# Nanobody changes against an Enterobacterales toxin

Target, a toxin from Enterobacterales: MYKLSGKAVEDFRGIYDYTLGKFGEEQADRYTDSLGIFLDTLSQMPEIGQDYDAIPEVKKIAFRFHTVYYVIRVDDILIARILHQLMEPRRHW

Starting nanobody binder, numbered sequentially along the chain: QVQLVETGGGLVQPGGSLRLSCTASGFTYGFDLGTWYRQAPGKQRELVAVITSDGSRTNYTDSVRGRFTISRDNTKNMVYLQMNSLKPEDTAVYYCNVDGGTSWGQGTQVTVSS

Predicted complex (target, then binder):
């Protein structure tokens, strides 16, 4: 239903590692489990995201303190990046 | 632990309307998608409608588009589903979720029958 790009895999891992170091294992597990469920729900109704003006065909949607950037494909969605909302997206693509 | 309570179901005739309410308690940090699912007997639970955490965007499965409207009130931790022009195929138990899909309430039965 959804797939992570190589950079999105790193983004996901970084979210876990940051949360683990700051708030502990229970919070890291909860946040990333919820993010996984969110991505699965998004893959079922992917048009709910808004267009990301800077890159054609990319959509964005907020999840808590992060923005998920993704592309809709024929059989799935590709999660391109998962960036903290205070980060400049062009700098990190 | 989050607790979800769905209300507003009932028996209605085809063409009728119902408004479902979802109340979340015990866990109110809900910047996640608001969702409604439904499950008819012998079928898998299916996603019906979604609303973004700030309420600005919505989407629906094709079978309900134009008839159902999802909305939310984040000050009350509530999500709603206004169901108009109900059809027999809408008969199901309806479930809400506002925090990642890890907990489910008992749901509310909607029955559309003449």
């Amino acid at each position: 239903m959804y797939k992570l790009s190589g950079k999105a895999v790193e983004d996901f891992r970084g979210i876990y590692d940051y949360t683990l170091g700051k708030f502990g294992e229970e919070q890291a597990d909860r946040y990333t489990d919820s993010l996984g469920i969110f991505l699965d729900t998004l893959s079922q109704m992917p048009e709910i995201g808004q267009d990301y003006d800077a890159i054609p065909e990319v959509k964005k949607i907020a999840f808590r303190f992060h923005t998920v950037y993704y592309v809709i494909r024929v059989d799935d969605i590709l999660i391109a990046r998962i960036l903290h909302q205070l980060m400049e997206p062009r700098r990190h693509w | 632990q989050v607790q979800l309570v769905e209300t507003g179901g009932g028996l209605v005739q085809p063409g009728g309307s119902l408004r479902l309410s979802c109340t979340a308690s015990g866990f109110t940090y809900g910047f996640d998608l608001g969702t409604w699912y439904r499950q008819a007997p012998g079928k898998q639970r299916e996603l019906v409608a979604v609303i973004t955490s700030d309420g600005s965007r919505t989407n629906y499965t094709d079978s309900v588009r134009g008839r159902f409207t999802i909305s939310r009130d984040n000050t009350k931790n509530m999500v709603y589903l206004q169901m108009n022009s109900l059809k027999p195929e809408d008969t199901a138990v309806y479930y809400c979720n506002v925090d990642g899909g890890t907990s489910w309430g008992q749901g509310t039965q909607v029955t559309v029958s003449s």

All structures and binding outcomes here are computed predictions, not assay results.

## N59->F

Problem: How does predicted binding shift, if at all, with N59->F in the binder's CDR2?

Solution: It shifts sharply downward, so the starting design remains the reference. The phenylalanine lies against target M45, as the asparagine does, but binder framework residue L47 loses its hold on target Q44 and M45. A ring normally suits a methionine partner, but here its bulk may crowd out a neighbor.

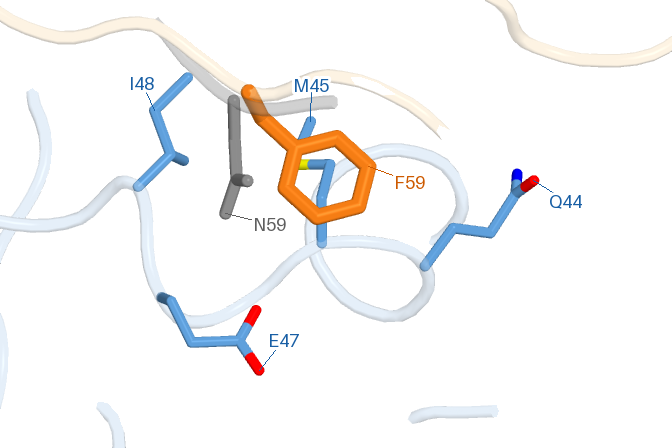
N59->F near target Q44, M45, E47 and I48, with the old side chain in gray, the new one in orange and target residues in blue. Dashes in these pictures mark polar contacts in a single prediction; the text counts only contacts that most of the models share.

## F27->I, Y29->W, R57->S and G101->A

Problem: Do F27->I, Y29->W, R57->S and G101->A together improve binding?

Solution: No, predicted binding is worse, and the mutant is dropped. In CDR1, neither residue at 27 steadily touches the target, and W29 loses the tyrosine's contact with target F65. In CDR2, the short S57 keeps the arginine's packing and backbone hydrogen bond at target I48 but no longer reaches G49 or Q50. In CDR3, A101 only grazes target I37, like the glycine. The lost contacts could explain the decline, though no single change can be blamed.

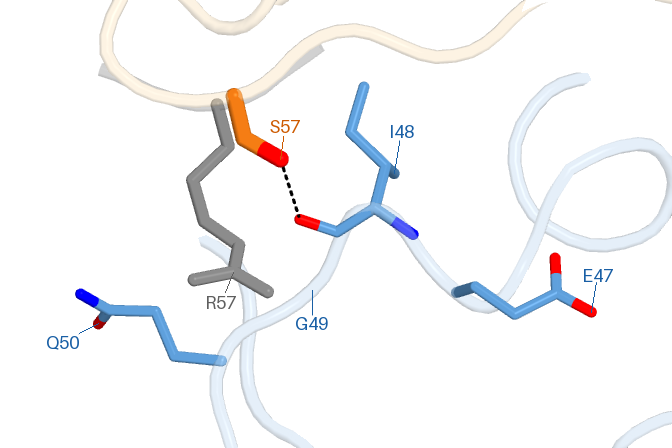
R57->S beside target E47, I48, G49 and Q50.

## R57->K

Problem: After R57->K alone, how well does the binder bind?

Solution: Probably less well than before, so R57 stays. Arginine hydrogen-bonds to the backbone of target I48 and G49 and packs along I48, G49 and Q50. Lysine retains only the I48 packing and the G49 bond. The charge is the same, so the difference may lie in arginine's broad tip, which offers more hydrogen-bond donors.

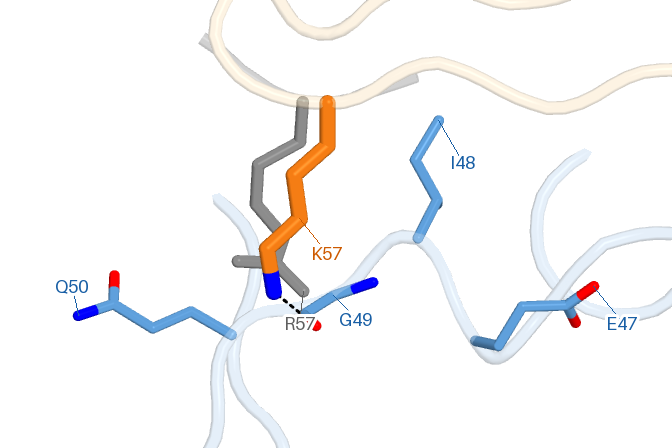
R57->K beside target E47, I48, G49 and Q50.

## G101->D

Problem: How does the G101->D mutant bind compared with the reference?

Solution: It is predicted to bind more tightly and becomes the reference. This CDR3 position goes from brushing target I37 to brushing S34, and the larger differences lie elsewhere. Binder Y29 gains a hydrogen bond to target R64. Binder D32 trades its salt bridge with R64 for a bond to that residue's backbone and packing on target A62, while binder R57 leaves target Q50. The benefit may be indirect, through a resettling of CDR1.

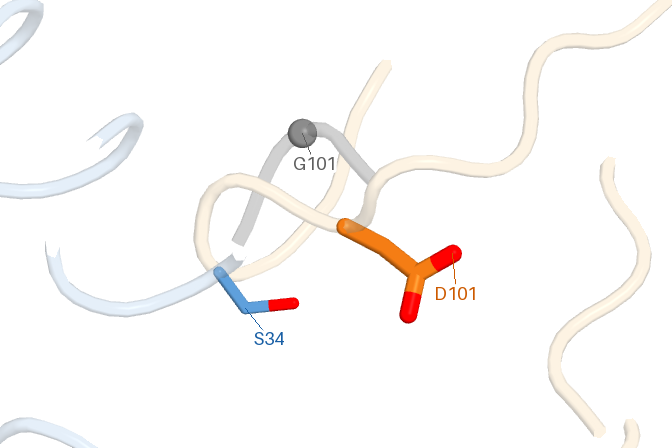
G101->D near target S34, with the old binder laid onto the new pose.

## D32->N

Problem: With D32->N in CDR1, would the binder hold the target more firmly?

Solution: No, it is expected to hold about as firmly, and D32 stays. Asparagine preserves the packing on target A62 and the hydrogen bond to the R64 backbone, and also touches F63. Binder Y29 gains packing on target R64, and binder D101 a salt bridge to it, without a net benefit. A backbone bond needs no charge, which may be why the similarly shaped amide serves equally well.

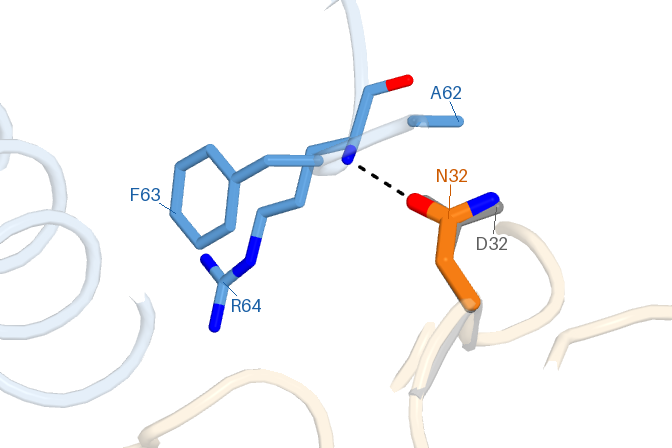
D32->N beside target A62, F63 and R64.

## L33->Y

Problem: What happens to affinity when L33->Y is introduced into CDR1?

Solution: Predicted affinity falls steeply, and the change is discarded. Leucine rests on target F38, and tyrosine reaches F63 as well. However, binder Y29 loses its hydrogen bond to target R64, and binder D32 comes off target A62. The large, polar-tipped ring may fit this hydrophobic patch only by disturbing the rest of the loop.

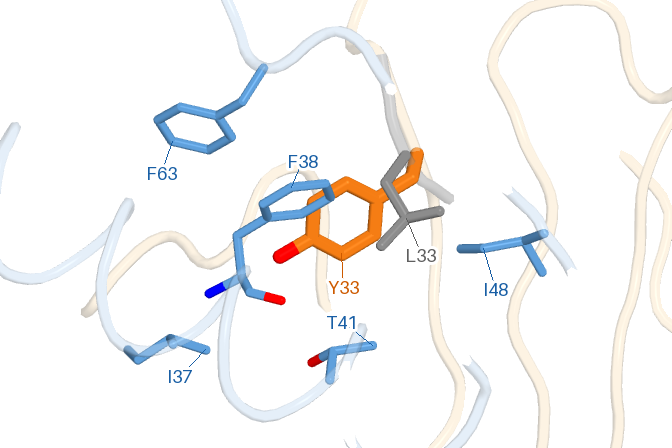
L33->Y among target I37, F38, T41, I48 and F63.

## D54->E

Problem: Does D54->E in CDR2 shift binding in either direction?

Solution: No shift is predicted, so D54 stays. Neither acid makes lasting contact with the target. Lengthening the side chain by a carbon while keeping its charge appears to matter little here.

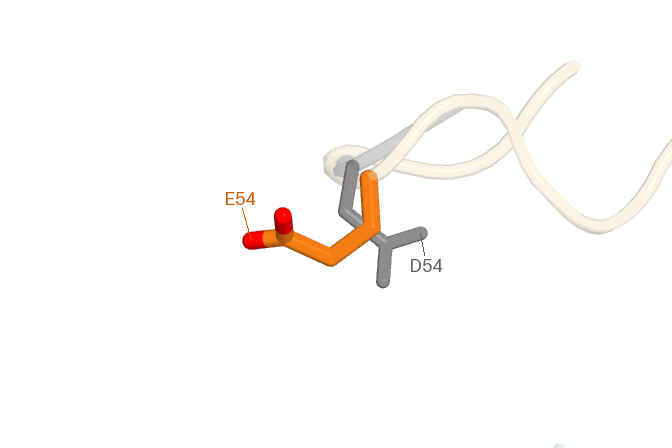
D54->E, with no target residue close enough to be drawn.

## L33->I

Problem: Does L33->I make the binder bind better?

Solution: No, modelled binding is worse, and leucine is kept. Isoleucine maintains the contact with target F38 and adds one with I61, so the contacts do not explain the loss. It branches closer to the backbone than leucine, and together with the tyrosine result this suggests that shape matters here as well as hydrophobicity.

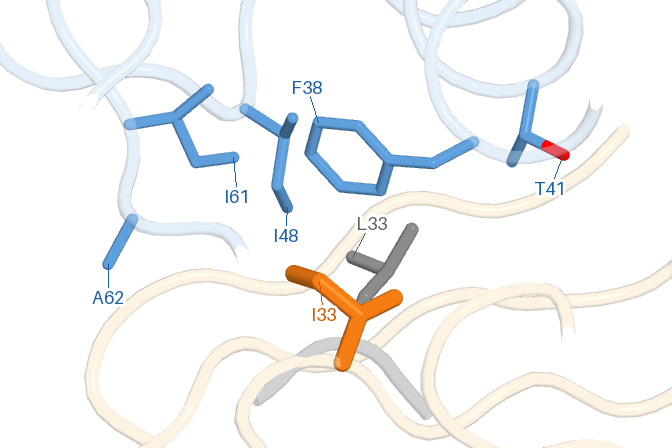
L33->I among target F38, T41, I48, I61 and A62.

## T28->D, S53->L, D54->E and R57->K

Problem: After T28->D, S53->L, D54->E and R57->K, how well does the binder bind?

Solution: Probably better than before, and the whole set passes into the new reference. Position 28 in CDR1 and position 53 in CDR2 have no stable target contact before or after. E54 now lies against target Q50, which the aspartate does not. K57 keeps the arginine's packing on target I48 but not on G49, and binder Y29 gains packing on target R64.

On their own, in earlier references, D54->E is neutral and R57->K unfavorable. The gain may come from the other changes or from the combination, and it cannot be assigned to any one.

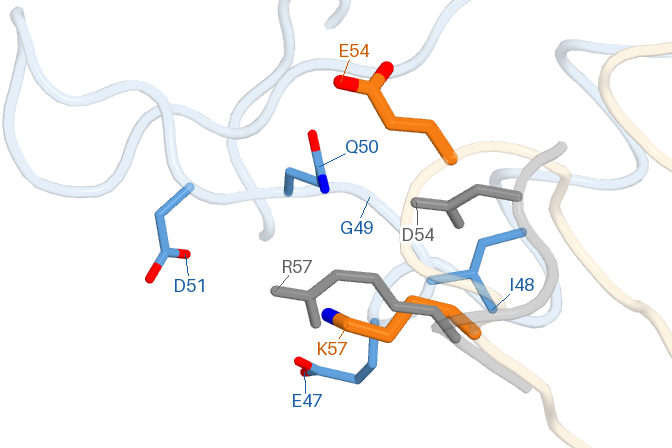
R57->K and D54->E near target E47, I48, G49, Q50 and D51.

## S103->W

Problem: How does the S103->W mutant compare with the reference in binding?

Solution: It is predicted to bind far more weakly and is set aside. At this end of CDR3, serine and tryptophan alike barely reach target R30, so the contacts leave the drop unexplained. One possibility is that the large ring upsets the shape of the loop.

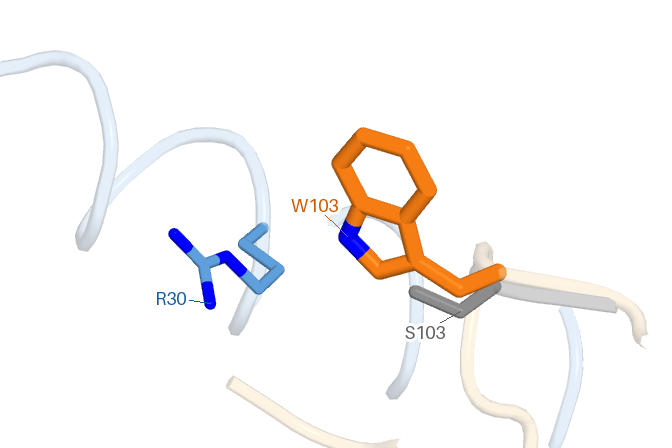
S103->W near target R30.

## Y29->F

Problem: Would Y29->F in CDR1 give the binder a firmer grip?

Solution: No, the computed grip is about the same, and Y29 stays. Tyrosine hydrogen-bonds to target R64 and packs against it, whereas phenylalanine, lacking the hydroxyl, makes no steady contact. These interactions apparently contribute little in this reference.

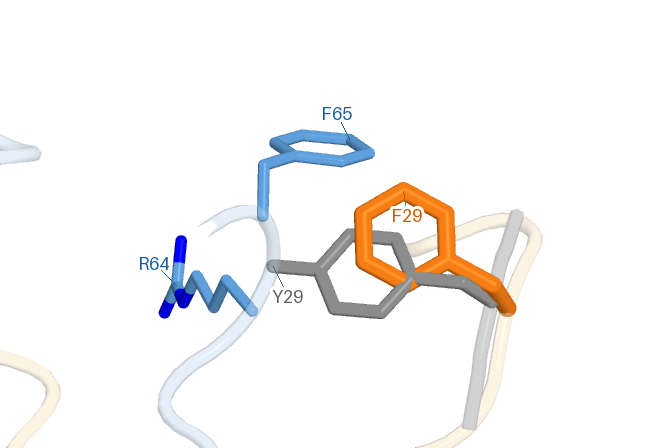
Y29->F near target R64 and F65.

## F31->Y, K57->R, D101->G and T102->R

Problem: What do F31->Y, K57->R, D101->G and T102->R together do to affinity?

Solution: Predicted affinity falls, and the reference stands. Position 31 in CDR1 has no steady target contact either way. R57 adds backbone hydrogen bonds to target I48 and G49 and packing on Q50. In CDR3, G101 gives up the salt bridge that D101 makes with target R30 in this reference. R102 replaces threonine's packing on target D33 with a salt bridge and also touches I37.

The pose shifts as well. Binder Y29 loses its bond to target R64 and meets R30, while binder D32 leaves target A62 and the R64 backbone for F38 and F63. Undoing the helpful G101->D is a plausible cause, but this mutant does not isolate it.

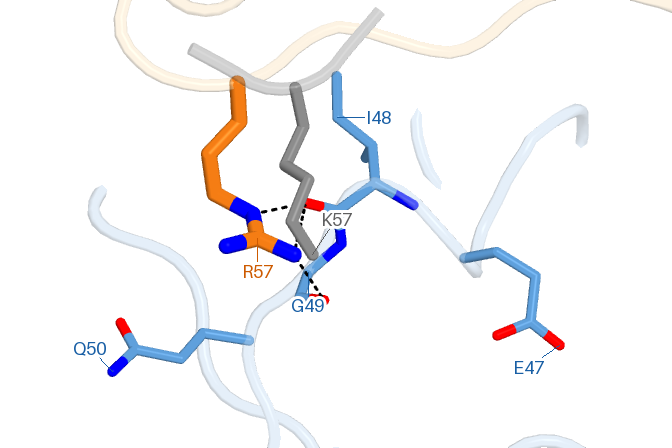
K57->R beside target E47, I48, G49 and Q50.

## L33->V, V50->I, D99->E and G100->A

Problem: Which way, if any, does binding move with L33->V, V50->I, D99->E and G100->A?

Solution: The prediction moves far downward, and none of these is kept. The shorter V33 holds target F38 but loses T41. In CDR2, I50 covers target M45 and I48 just as valine does. In CDR3, E99 still packs on target R64 and adds a backbone hydrogen bond to it. A100 keeps its backbone bond to target S34 and newly presses on I37, F38 and F63. Binder Y29 stops packing on target R64. A poorer fit at 33 or crowding at 100 could be responsible, but their effects cannot be separated.

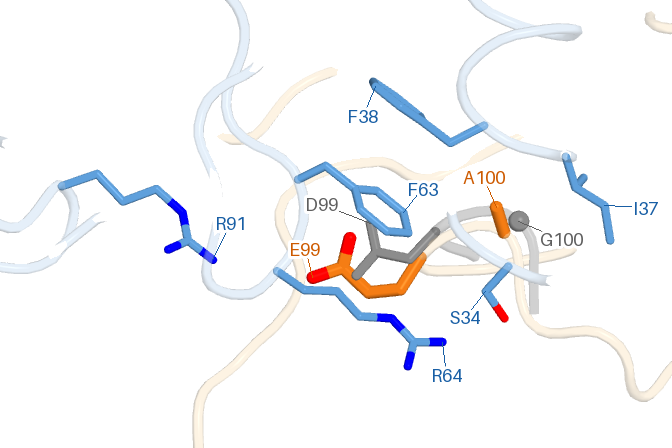
G100->A and D99->E among target S34, I37, F38, F63, R64 and R91.

## G100->S

Problem: Does G100->S by itself improve binding?

Solution: No, predicted binding is much worse, so glycine stays. The backbone hydrogen bond to target S34 survives, and the serine now meets target I37 and F38. Alanine meets the same residues in the previous mutant. CDR3 may lie too close to this helix for even a small side chain, or may need a backbone shape that favors glycine.

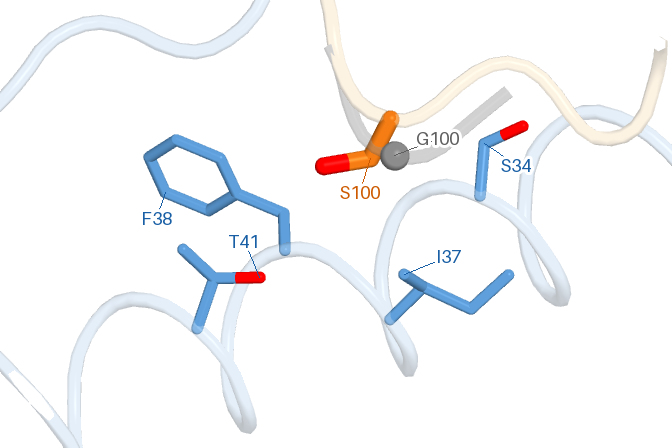
G100->S against target S34, I37, F38 and T41.

## D32->P

Problem: After D32->P, how well does the binder bind?

Solution: Probably far less well, and the change is dropped. Aspartate packs on target A62 and bonds to the R64 backbone, but the proline mutant has no reliable pose from which to read contacts. Proline cannot donate a hydrogen bond and restricts the backbone, which could keep CDR1 from settling against the target's strand.

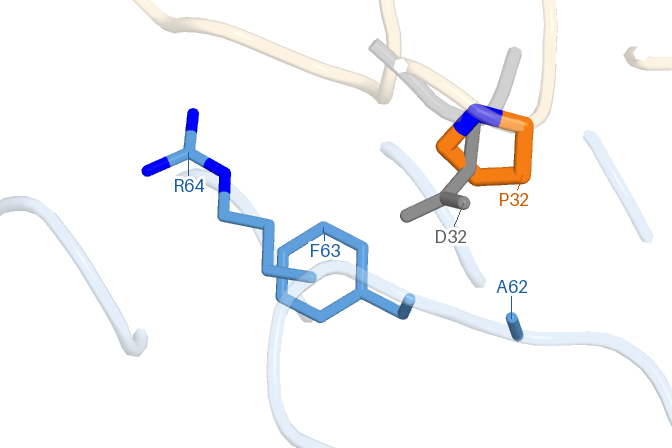
D32->P near target A62, F63 and R64.

## D32->I, T52->M, G55->H and T102->S

Problem: How does a mutant with D32->I, T52->M, G55->H and T102->S bind relative to the reference?

Solution: It is expected to bind much more weakly and is not carried forward. In the reference, binder D32 engages target A62 and R64, T52 rests on target I48, G55 skims target Q50, and T102 lies on target D33. The mutant's placement is too uncertain to say what replaces these contacts. Losing the polar side chain at 32 or adding bulk to CDR2 might each contribute.

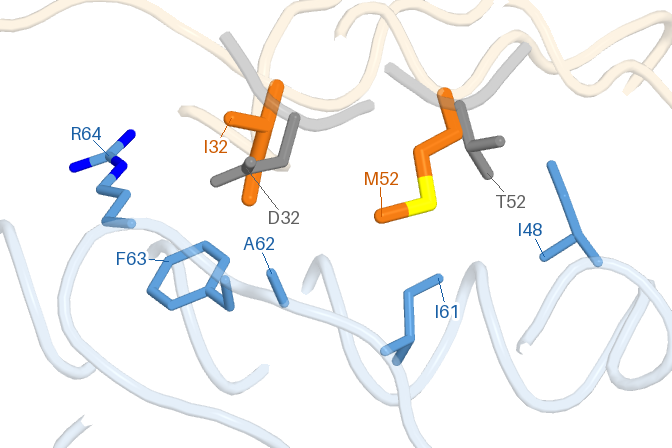
D32->I and T52->M near target I48, I61, A62, F63 and R64.

## D32->N

Problem: Would D32->N, made on the present reference, let the binder hold on more firmly?

Solution: Yes, a firmer hold is predicted, and this mutant becomes the reference. Asparagine still packs on target A62, but its hydrogen bond goes to the backbone of A62 instead of R64. Binder T102 gains a backbone bond to target S34, while binder E54 leaves target Q50. Unlike aspartate, the amide can donate a hydrogen bond, which may suit this strand. The same change is neutral earlier, so its value seems to depend on the surrounding sequence.

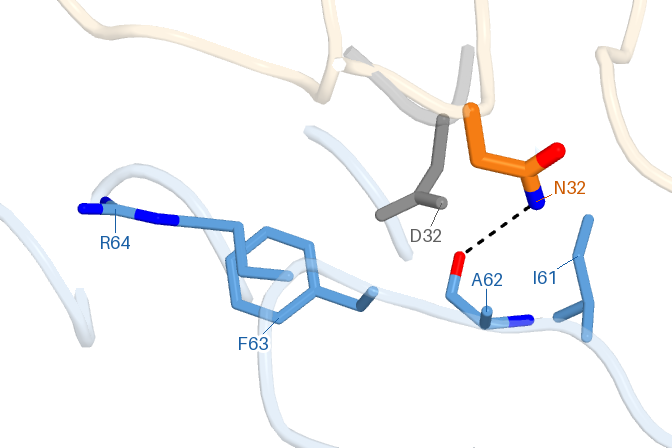
D32->N beside target I61, A62, F63 and R64.

## What the target wants from a binder

The best design overall carries T28->D, D32->N, S53->L, D54->E, R57->K and G101->D. It is predicted to bind far better than the start, with a confidently modelled interface.

Its sequence: QVQLVETGGGLVQPGGSLRLSCTASGFDYGFNLGTWYRQAPGKQRELVAVITLEGSKTNYTDSVRGRFTISRDNTKNMVYLQMNSLKPEDTAVYYCNVDGDTSWGQGTQVTVSS

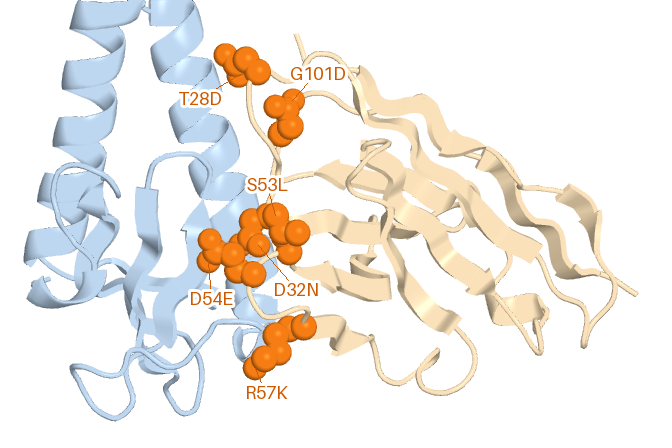
The whole final complex, with the target in pale blue, the binder in pale orange and side chains that differ from the start as orange spheres.

The predictions favor moderately sized side chains over the target's largely hydrophobic patch. Binder L33 covers target F38 and T41, and leucine fares better there than isoleucine or tyrosine. Binder V50, T52, K57 and N59 gather around target M45 and I48. In the framework, binder L47 rests on target T41, Q44 and M45, and binder Y37 hydrogen-bonds to T41, though neither is varied.

Along the target helix from R30 to S34, the predictions favor a close-lying CDR3. The binder has glycine at 100, aspartate at 101 to pair with target R30, and T102 against target D33, with backbone bonds from 100 and 102 to target S34. At target A62, they favor a small polar residue at binder position 32, ultimately asparagine. Position 29 accepts phenylalanine as well as tyrosine, and the choice of arginine or lysine at 57 appears to depend on context.

The predictions disfavor large rings at binder positions 33, 59 and 103, proline at 32, and serine or probably any other side chain at 100. Extra contacts alone are a poor guide, since several mutants touch more of the target yet are predicted to bind less well.